The starting design is a 124-residue nanobody, modelled against a probable bacterial nicotinate-nucleotide adenylyltransferase. All structures and binding effects here are inferred by computation, not observed. Residues are numbered sequentially along each chain, without an antibody numbering scheme.

Target: MPHPVGLLGGTFDPIHIGHLSMAQWSADALGLSEVWLIPAGQPPHKADRAVTAAQDRLKICELASADNPKLKVCALEIEKNSASYTIETLESLSPRFREKPWLIIGLDSLLNLPSWHRWKEFGKYCKLAVLPRQHGWIHDAASLQTWCEENLAEAAPEIRWLDLPQVDISSTLLRRVLKQGYDCRYALHPKVWDYIKKNRLYQIEHIPPETCH

Starting binder: QVQLVESGGGLVQAGGSLKVSCAASGRTVSLLLVAWFRQAPGKEREFVSGIDLDGDTYYADSVKGRFTISRDNTKNTVSLQMDSLKPEDTAVYYCAATENDDIKFFEPGGYQYWGQGTQVTVSS

Backbone model:
């Protein structure tokens, strides 16, 4: 029987070492054959600034994962010409899997699961792999299980606590550092860093040209 | 611990205007993705508007052009100015916030912190 697949959604604007670490370590912890990176599709609407084109975010994900056979990129949401709720993506992908995939999420997302669109159907399409966050009394598998019984009851998907290290990098704060012209080579896959510089993404206007000396 | 308190709800006639505000404590609003969601009776909570750490703003199609989100870092508040109100805008309006930058801003499940909500009622 093939091992199940993991799903890691995100804006990936840009994808960084935090995302890549989460994907790889979740695969290791759960014995997954693959983790699918699912870059978010078109937002319902954007405001007054240019946003990174969906094709650039897709390309960045492809560059970041190309040298890792466990990582795949799923363009389903980017190819859709509308906003995609997570349950809709899971439903669309469901026929591709023999076993329910593991949806990889943070604890804060789990604690708010009842507010998600069609939340009672998540267990039909996936299992949940939950990454730790700083949160009061929920700090291990046992306390998470208690919360799930009290708040999700019979609608609860199968849930696994993944006690994994956290890499404290965010795409939003990284975009601020990029705009300041700081060198981000240690926060990004090298090919992603090269692509960002070449295409001048994220308003990087002040990075000096490379010099031979 | 981040706490969010909404205010400014009320009753207004169709075509009127109302401003709702979200006061944050425990964290500076400029370090958060902040959004407004609304929930009408018998419906799921839906995205209305958001403002991210960079100050970029987002709107649901149903409110674009009528609603304006803004952030006041001095007062540590996020406000939603609602113009040209329609009966369909009647709902409890919730302020939500998160430090998580990997969420889809229109999905409630990514938001760590929630207010108690403020009622907006638009009469025909």
């Amino acid at each position: 029987m093939p091992h199940p697949v993991g799903l890691l959604g995100g804006t990936f604007d840009p994808i960084h070492i935090g995302h890549l670490s989460m994907a790889q370590w979740s695969a290791d912890a759960l014995g997954l054959s693959e983790v699918w990176l699912i870059p978010a599709g078109q937002p319902p609407h954007k405001a007054d600034r240019a946003v990174t084109a969906a094709q650039d975010r897709l390309k960045i994900c492809e560059l970041a994962s190309a040298d890792n056979p466990k990582l795949k990129v799923c363009a389903l949401e980017i190819e859709k010409n509308s906003a995609s709720y997570t349950i809709e993506t899971l439903e669309s992908l469901s026929p591709r899997f023999r076993e329910k995939p593991w949806l990889i999420i943070g604890l804060d997302s789990l604690l708010n699961l009842p507010s998600w669109h069609r939340w009672k159907e998540f267990g039909k399409y996936c299992k949940l792999a939950v990454l730790p966050r700083q949160h009061g009394w929920i700090h291990d598998a046992a306390s998470l299980q208690t919360w799930c019984e009290e708040n999700l009851a019979e609608a609860a998907p199968e849930i696994r606590w993944l006690d994994l290290p956290q890499v404290d990098i965010s795409s939003t704060l990284l975009r601020r550092v990029l705009k300041q012209g700081y060198d981000c080579r240690y926060a990004l896959h090298p090919k992603v860093w090269d692509y960002i510089k070449k295409n001048r993404l994220y308003q990087i206007e002040h990075i000096p040209p490379e010099t031979c000396h | 611990q981040v706490q969010l308190v909404e205010s400014g709800g009320g009753l207004v006639q169709a075509g009127g205007s109302l401003k709702v505000s979200c006061a944050a404590s425990g964290r500076t609003v400029s370090l958060l993705l902040v959004a407004w969601f609304r929930q009408a009776p018998g419906k799921e909570r839906e995205f209305v508007s958001g403002i991210d750490l960079d100050g970029d703003t987002y709107y649901a199609d149903s409110v674009k052009g009528r609603f304006t989100i803004s952030r006041d870092n001095t007062k540590n508040t996020v406000s939603l100015q609602m113009d040209s109100l329609k009966p369909e805008d009647t709902a409890v309006y919730y302020c939500a916030a998160t430090e998580n930058d990997d969420i889809k801003f229109f999905e409630p499940g990514g938001y760590q912190y929630w207010g108690q909500g403020t009622q907006v009622t638009v009469s025909s």

The binder's CDR3 makes most of the contacts. Its D101 and D102 lie by target T11, H19 and S170 to T172, while its K104 pairs with target E77. Binder F105, F106 and E107 cover target P43, P44 and A83 to T86. CDR2 reaches target K46, R49 and R175, and framework E44 meets target H117.

## Round 1: positions 56 and 108

Q: What does D56->N + P108->G do, in CDR2 and CDR3 respectively?

A: Predicted affinity increases, and this design becomes the incumbent. N56 gives up the salt bridge to target R49, and G108 largely withdraws from target S115. Nearby, binder D101 trades contacts at target S170 and S171 for a salt bridge to R175, and binder D102 gains hydrogen bonds to target T11. Glycine may let CDR3 settle differently, but neither mutation is tested alone.

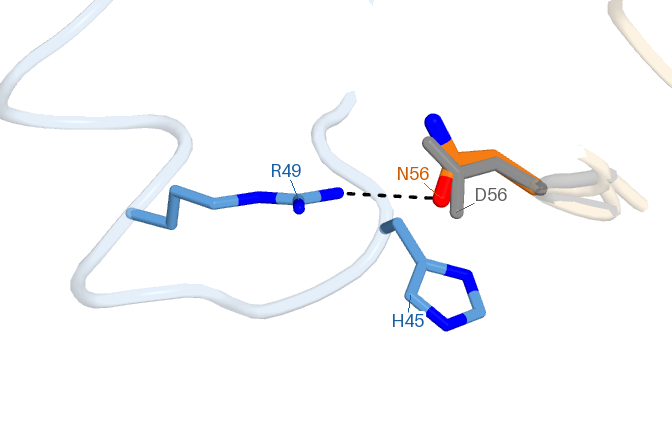
D56->N near target H45 and R49, with the old binder laid onto the new pose; close-ups show old side chains in gray, new ones in orange and target residues in blue. Dashes in these pictures mark polar contacts in a single prediction; some don't hold up in repeat predictions, and the text doesn't count them.

## Round 2: positions 105 and 106

Q: How does F105->I + F106->S fare in CDR3?

A: Predicted affinity is about the same, so the incumbent stays. I105 leaves target P43 and only grazes Q42. S106 replaces the ring's packing against target A83, S84 and Y85 with a hydrogen bond to the S84 backbone. That bond and new framework contacts may offset the lost packing.

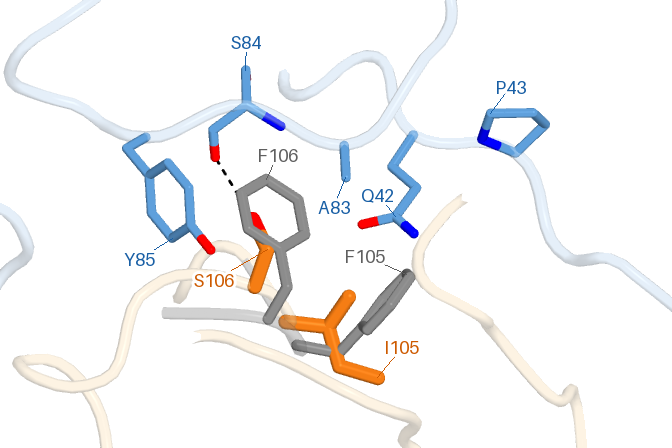
F105->I + F106->S with target Q42, P43, A83, S84 and Y85.

## Round 3: position 58

Q: What follows from Y58->F in CDR2?

A: It is predicted to be tolerated, without displacing the incumbent. The tyrosine only brushes target P43, whereas phenylalanine rests against target H45. The hydroxyl appears dispensable in this pose.

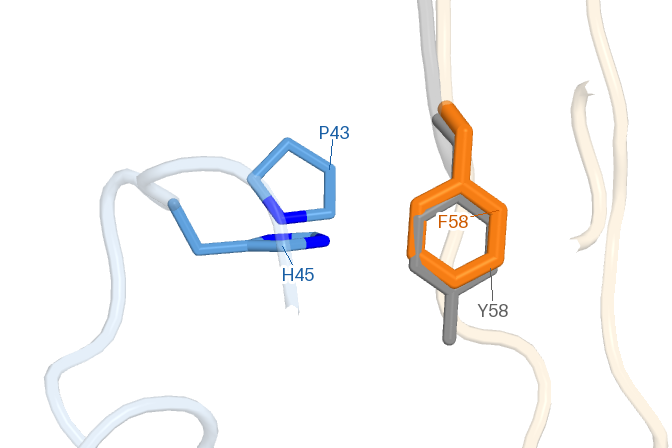
Y58->F with target P43 and H45.

## Round 4: position 102

Q: What happens with D102->Y in CDR3?

A: The design is predicted to bind more weakly and is set aside. Aspartate hydrogen-bonds to the target's T11 and H19 side chains and its T11 and F12 backbone. Tyrosine keeps only the packing against target G10. A compact carboxylate probably suits these hydrogen-bond donors better than a bulky ring.

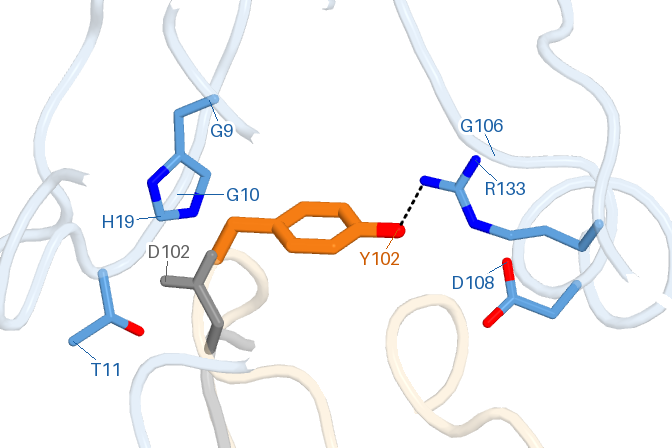
D102->Y with target residues including G10, T11 and H19.

## Round 5: position 102

Q: And D102->S?

A: Predicted affinity is lower than the incumbent's, so D102 stays. Serine bonds to target S171 and, backbone to backbone, to T11, but loses F12 and H19. Being small and polar seems insufficient, which points to the carboxylate's charge or shape.

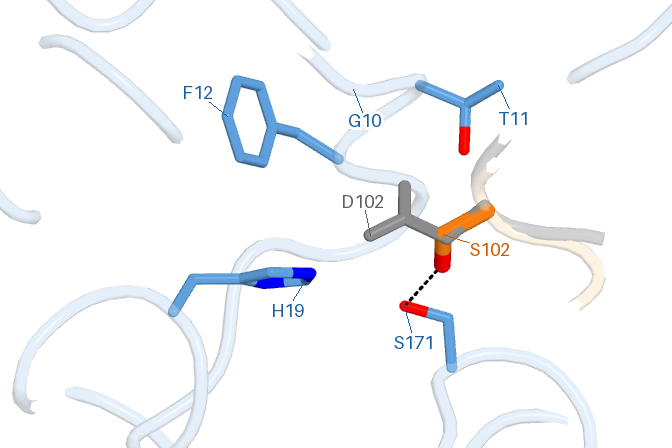
D102->S with target G10, T11, F12, H19 and S171.

## Round 6: position 53

Q: What does L53->I do in CDR2?

A: Predicted affinity is essentially unchanged, and leucine is retained. Either side chain leans against target T172, so this hydrophobic contact seems indifferent to where the chain branches.

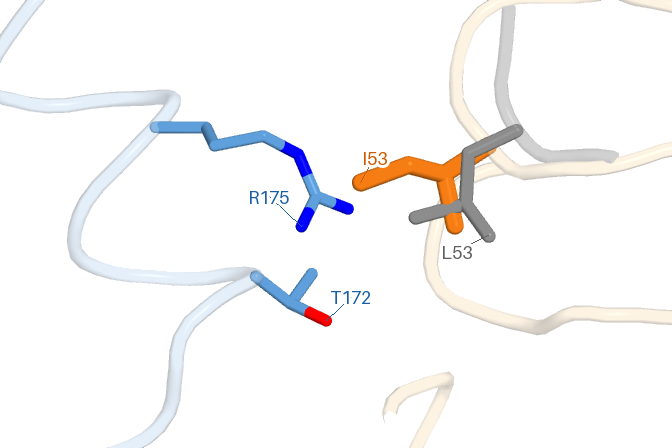
L53->I with target T172 and R175.

## Round 7: position 107

Q: How does E107->S fare in CDR3?

A: It is predicted to be severely damaging and is dropped. Glutamate lies against target Y85 and T86, hydrogen-bonding to both the backbone and side chain of T86. With serine, the model cannot place the binder reliably. Serine is probably too short to replace this anchor, and it lacks the charge.

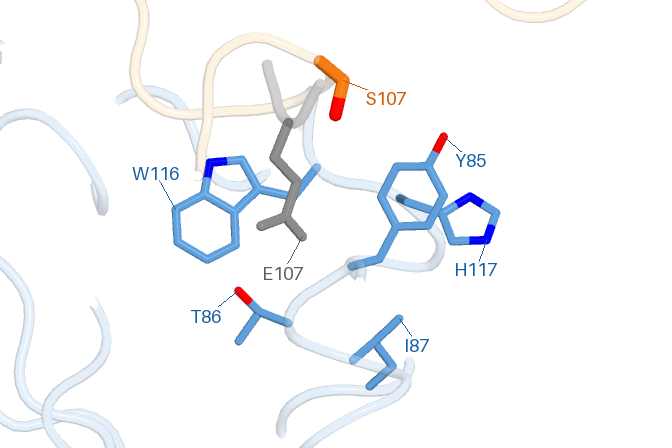
E107->S with target residues including Y85, T86 and W116.

## Round 8: positions 104, 106 and 107

Q: What comes of K104->N + F106->W + E107->F, all in CDR3?

A: Predicted affinity decreases sharply, and the incumbent stands. No dependable pose emerges, so new contacts cannot be read. The mutations remove the lysine that pairs with target E77 and the glutamate that holds target T86, and enlarge the ring beside target Y85. Losing E107 could suffice, given round 7, but the effects are not separated.

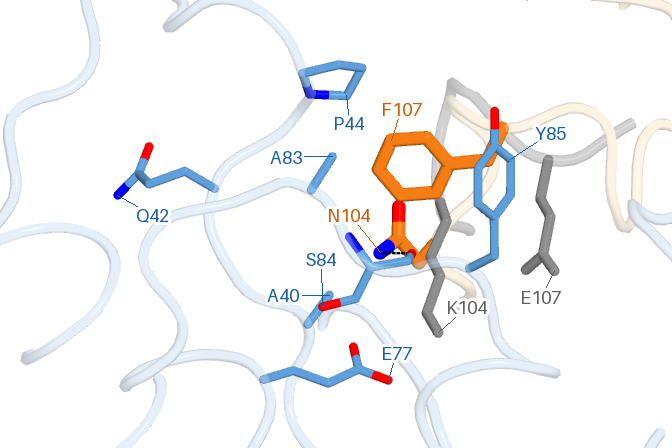
K104->N + E107->F from this round, with target residues including E77, S84 and Y85.

## Round 9: position 104

Q: What about K104->Y by itself?

A: This design is predicted to bind far more weakly and is discarded. Lysine forms a salt bridge with target E77 and hydrogen bonds with S84 and T86. Tyrosine touches target A40 and hydrogen-bonds to E77, but offers no positive charge, and binder E107 loses its packing against Y85 and T86. A neutral bond appears a poor substitute for the ion pair.

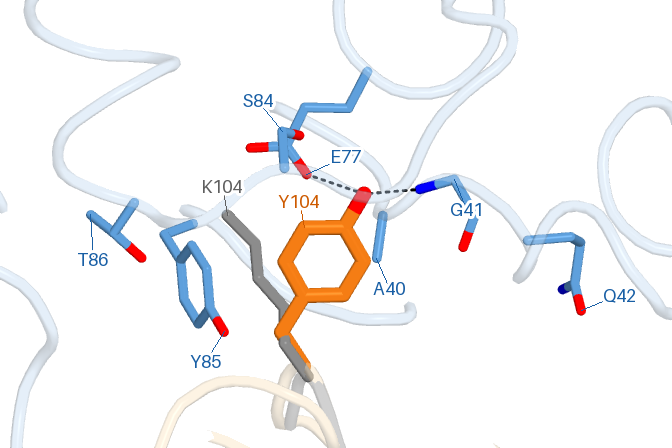
K104->Y with target residues including A40, E77, S84 and T86.

## Round 10: positions 56, 98 and 105

Q: What is the effect of N56->D + T98->S + F105->I, across CDR2 and CDR3?

A: The combination is predicted to be roughly neutral and is not kept. Binder D56 and D52 form salt bridges with target K46, while I105 loses the contact with target P43. Position 98 has no persistent target contact either way. Gains and losses may cancel, or the new ion pairs may simply be worth little.

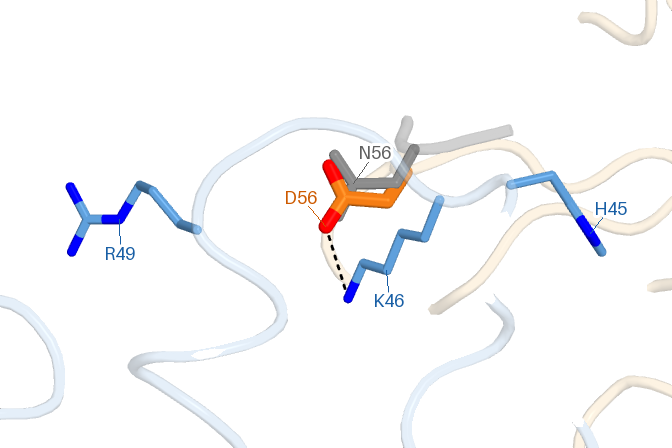
N56->D with target H45, K46 and R49.

## Round 11: position 111

Q: What does Y111->S do in CDR3?

A: Predicted affinity is much lower, so tyrosine stays, and the variant's placement is uncertain. Y111 bonds to target N112 through its backbone, which serine could also do, so the contacts do not explain the loss. Perhaps the ring supports the shape of CDR3.

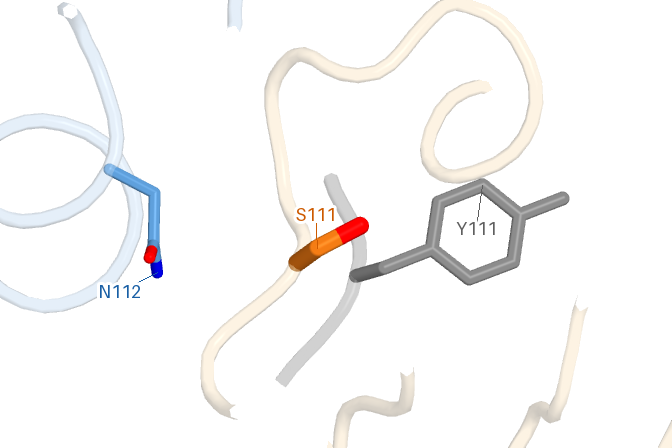
Y111->S with target N112.

## Round 12: position 109

Q: How does G109->V fare in CDR3?

A: It is predicted to be strongly damaging, and the incumbent remains. The glycine backbone hydrogen-bonds to target W116. Valine loses that bond and instead presses against target S109 and W116. Its branched side chain may keep the backbone from approaching closely or turning as glycine can.

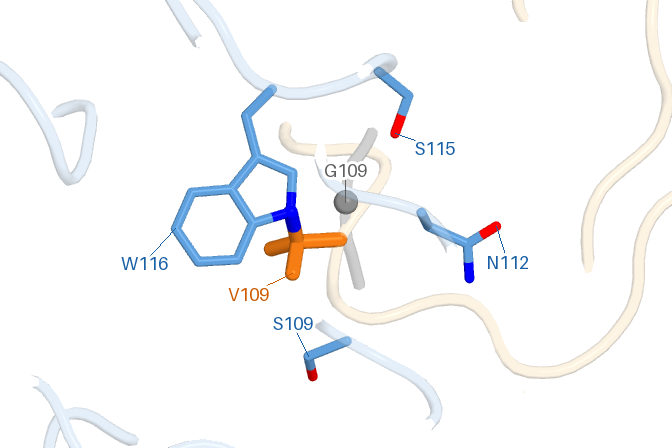
G109->V with target S109, N112, S115 and W116.

## Round 13: positions 58, 59 and 106

Q: What follows from Y58->F + Y59->W + F106->S, across CDR2 and CDR3?

A: The design is predicted to bind more tightly and becomes the incumbent. F58 lies against target P43 and H45. Where Y59 had no lasting contact, W59 covers target P44, H45 and K46 and bonds backbone to backbone with P44. S106 touches target A83 and hydrogen-bonds to the S84 backbone.

Rings suit the proline and histidine surfaces of this target loop. W59 is a plausible contributor, since the other mutations appeared in neutral rounds, but no variant isolates it.

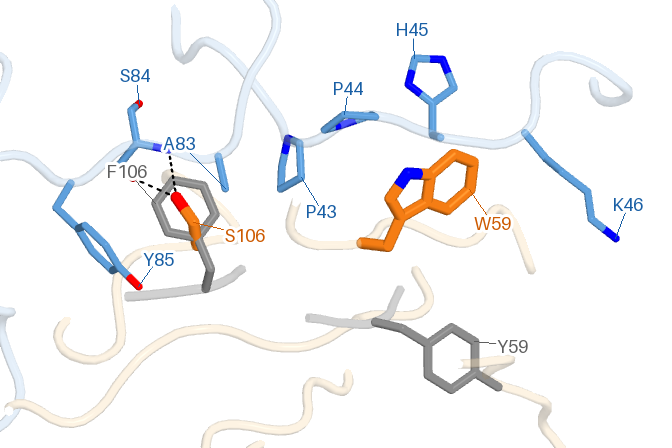
Y59->W + F106->S from this round, with target P43 to K46 and A83 to Y85.

## Round 14: position 101

Q: What happens with D101->S in CDR3?

A: It is predicted to be advantageous and joins the incumbent. Serine gives up the salt bridge to target R175 and the backbone bond to T11, yet hydrogen-bonds to T172 and R175. Binder D102 shifts from the target's T11 and F12 backbone to S171 and T172, and pairs with R175. One acid may fit this site better than adjacent acids that repel each other.

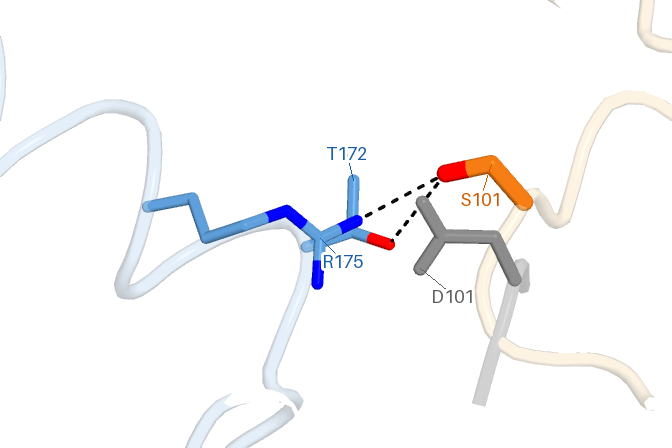
D101->S with target T172 and R175.

## Round 15: positions 56, 58 and 106

Q: What comes of N56->F + F58->W + S106->D, across CDR2 and CDR3?

A: Predicted affinity decreases greatly, and the incumbent holds. Position 56 moves from target V51 to R49, position 58 leaves P43 and H45 for K46, and binder W59 loses its backbone bond to target P44. D106 keeps the bond to target S84 but loses A83. Larger rings may push CDR2 out of register, though the added charge could also matter.

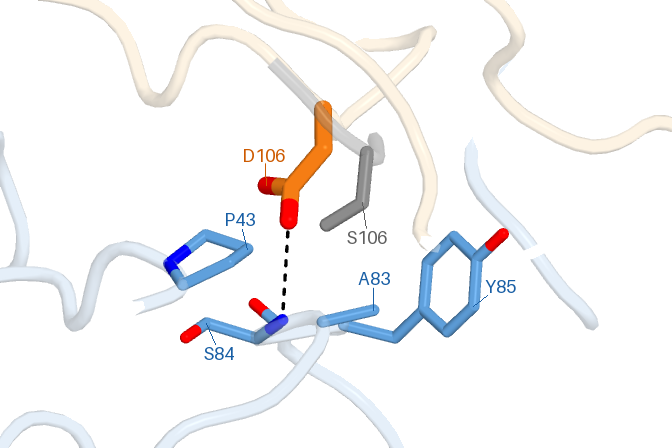
S106->D with target P43, A83, S84 and Y85.

## Round 16: positions 105 and 111

Q: What does F105->M + Y111->Q do in CDR3?

A: Predicted affinity is far lower, and neither mutation is kept. M105 loses phenylalanine's hold on target Q42 and P43, and binder D102 loses its bonds to target T172. Q111 retains the backbone bond to target N112. The result fits a structural role for Y111, as suggested by round 11, but either mutation could be responsible.

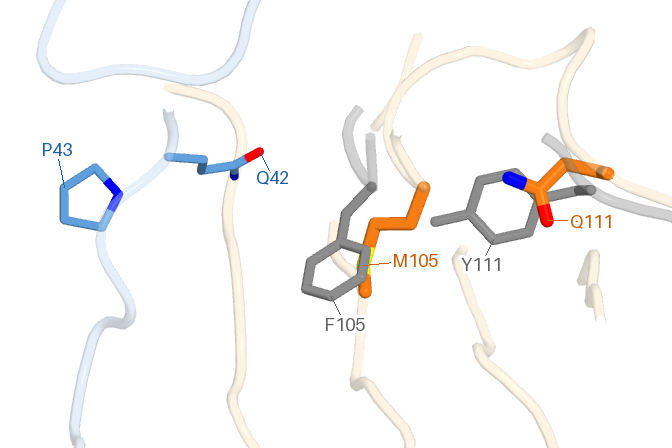
F105->M + Y111->Q with target Q42 and P43.

## The resulting design

The best design overall comes from round 14 and carries D56->N + Y58->F + Y59->W + D101->S + F106->S + P108->G. It is predicted to bind far more tightly than the start, with a confidently modelled interface.

Final binder: QVQLVESGGGLVQAGGSLKVSCAASGRTVSLLLVAWFRQAPGKEREFVSGIDLDGNTFWADSVKGRFTISRDNTKNTVSLQMDSLKPEDTAVYYCAATENSDIKFSEGGGYQYWGQGTQVTVSS

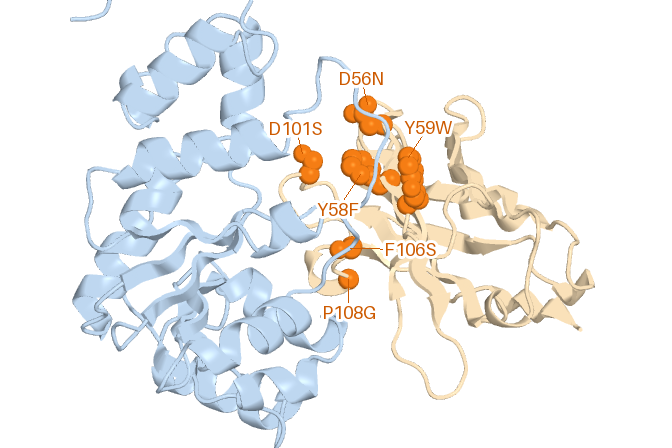
The whole final complex, with the target in pale blue, the binder in pale orange and side chains that differ from the start as orange spheres.

## What this target wants

The predictions favor a CDR3 anchored by a long positive side chain at 104, facing target E77, and a long acid at 107, holding target T86. They favor aspartate at 102 beside a small neutral serine at 101, together engaging the target helix at S171, T172 and R175. Glycine at 109 and tyrosine at 111 are also preferred, probably for loop shape.

Along the target's Q42 to H45 loop, the best model places binder F58, W59 and F105, with serine at 106 bonding to the target S84 backbone, although these are not shown to help individually. Position 53 accepts leucine or isoleucine.

The predictions argue against replacing the charges at 102, 104 or 107, putting valine at 109, or removing the ring at 111. Enlarging 56 and 58 while making 106 acidic is also disfavored. Extra salt bridges are no guarantee of higher predicted affinity, and their placement seems to matter more.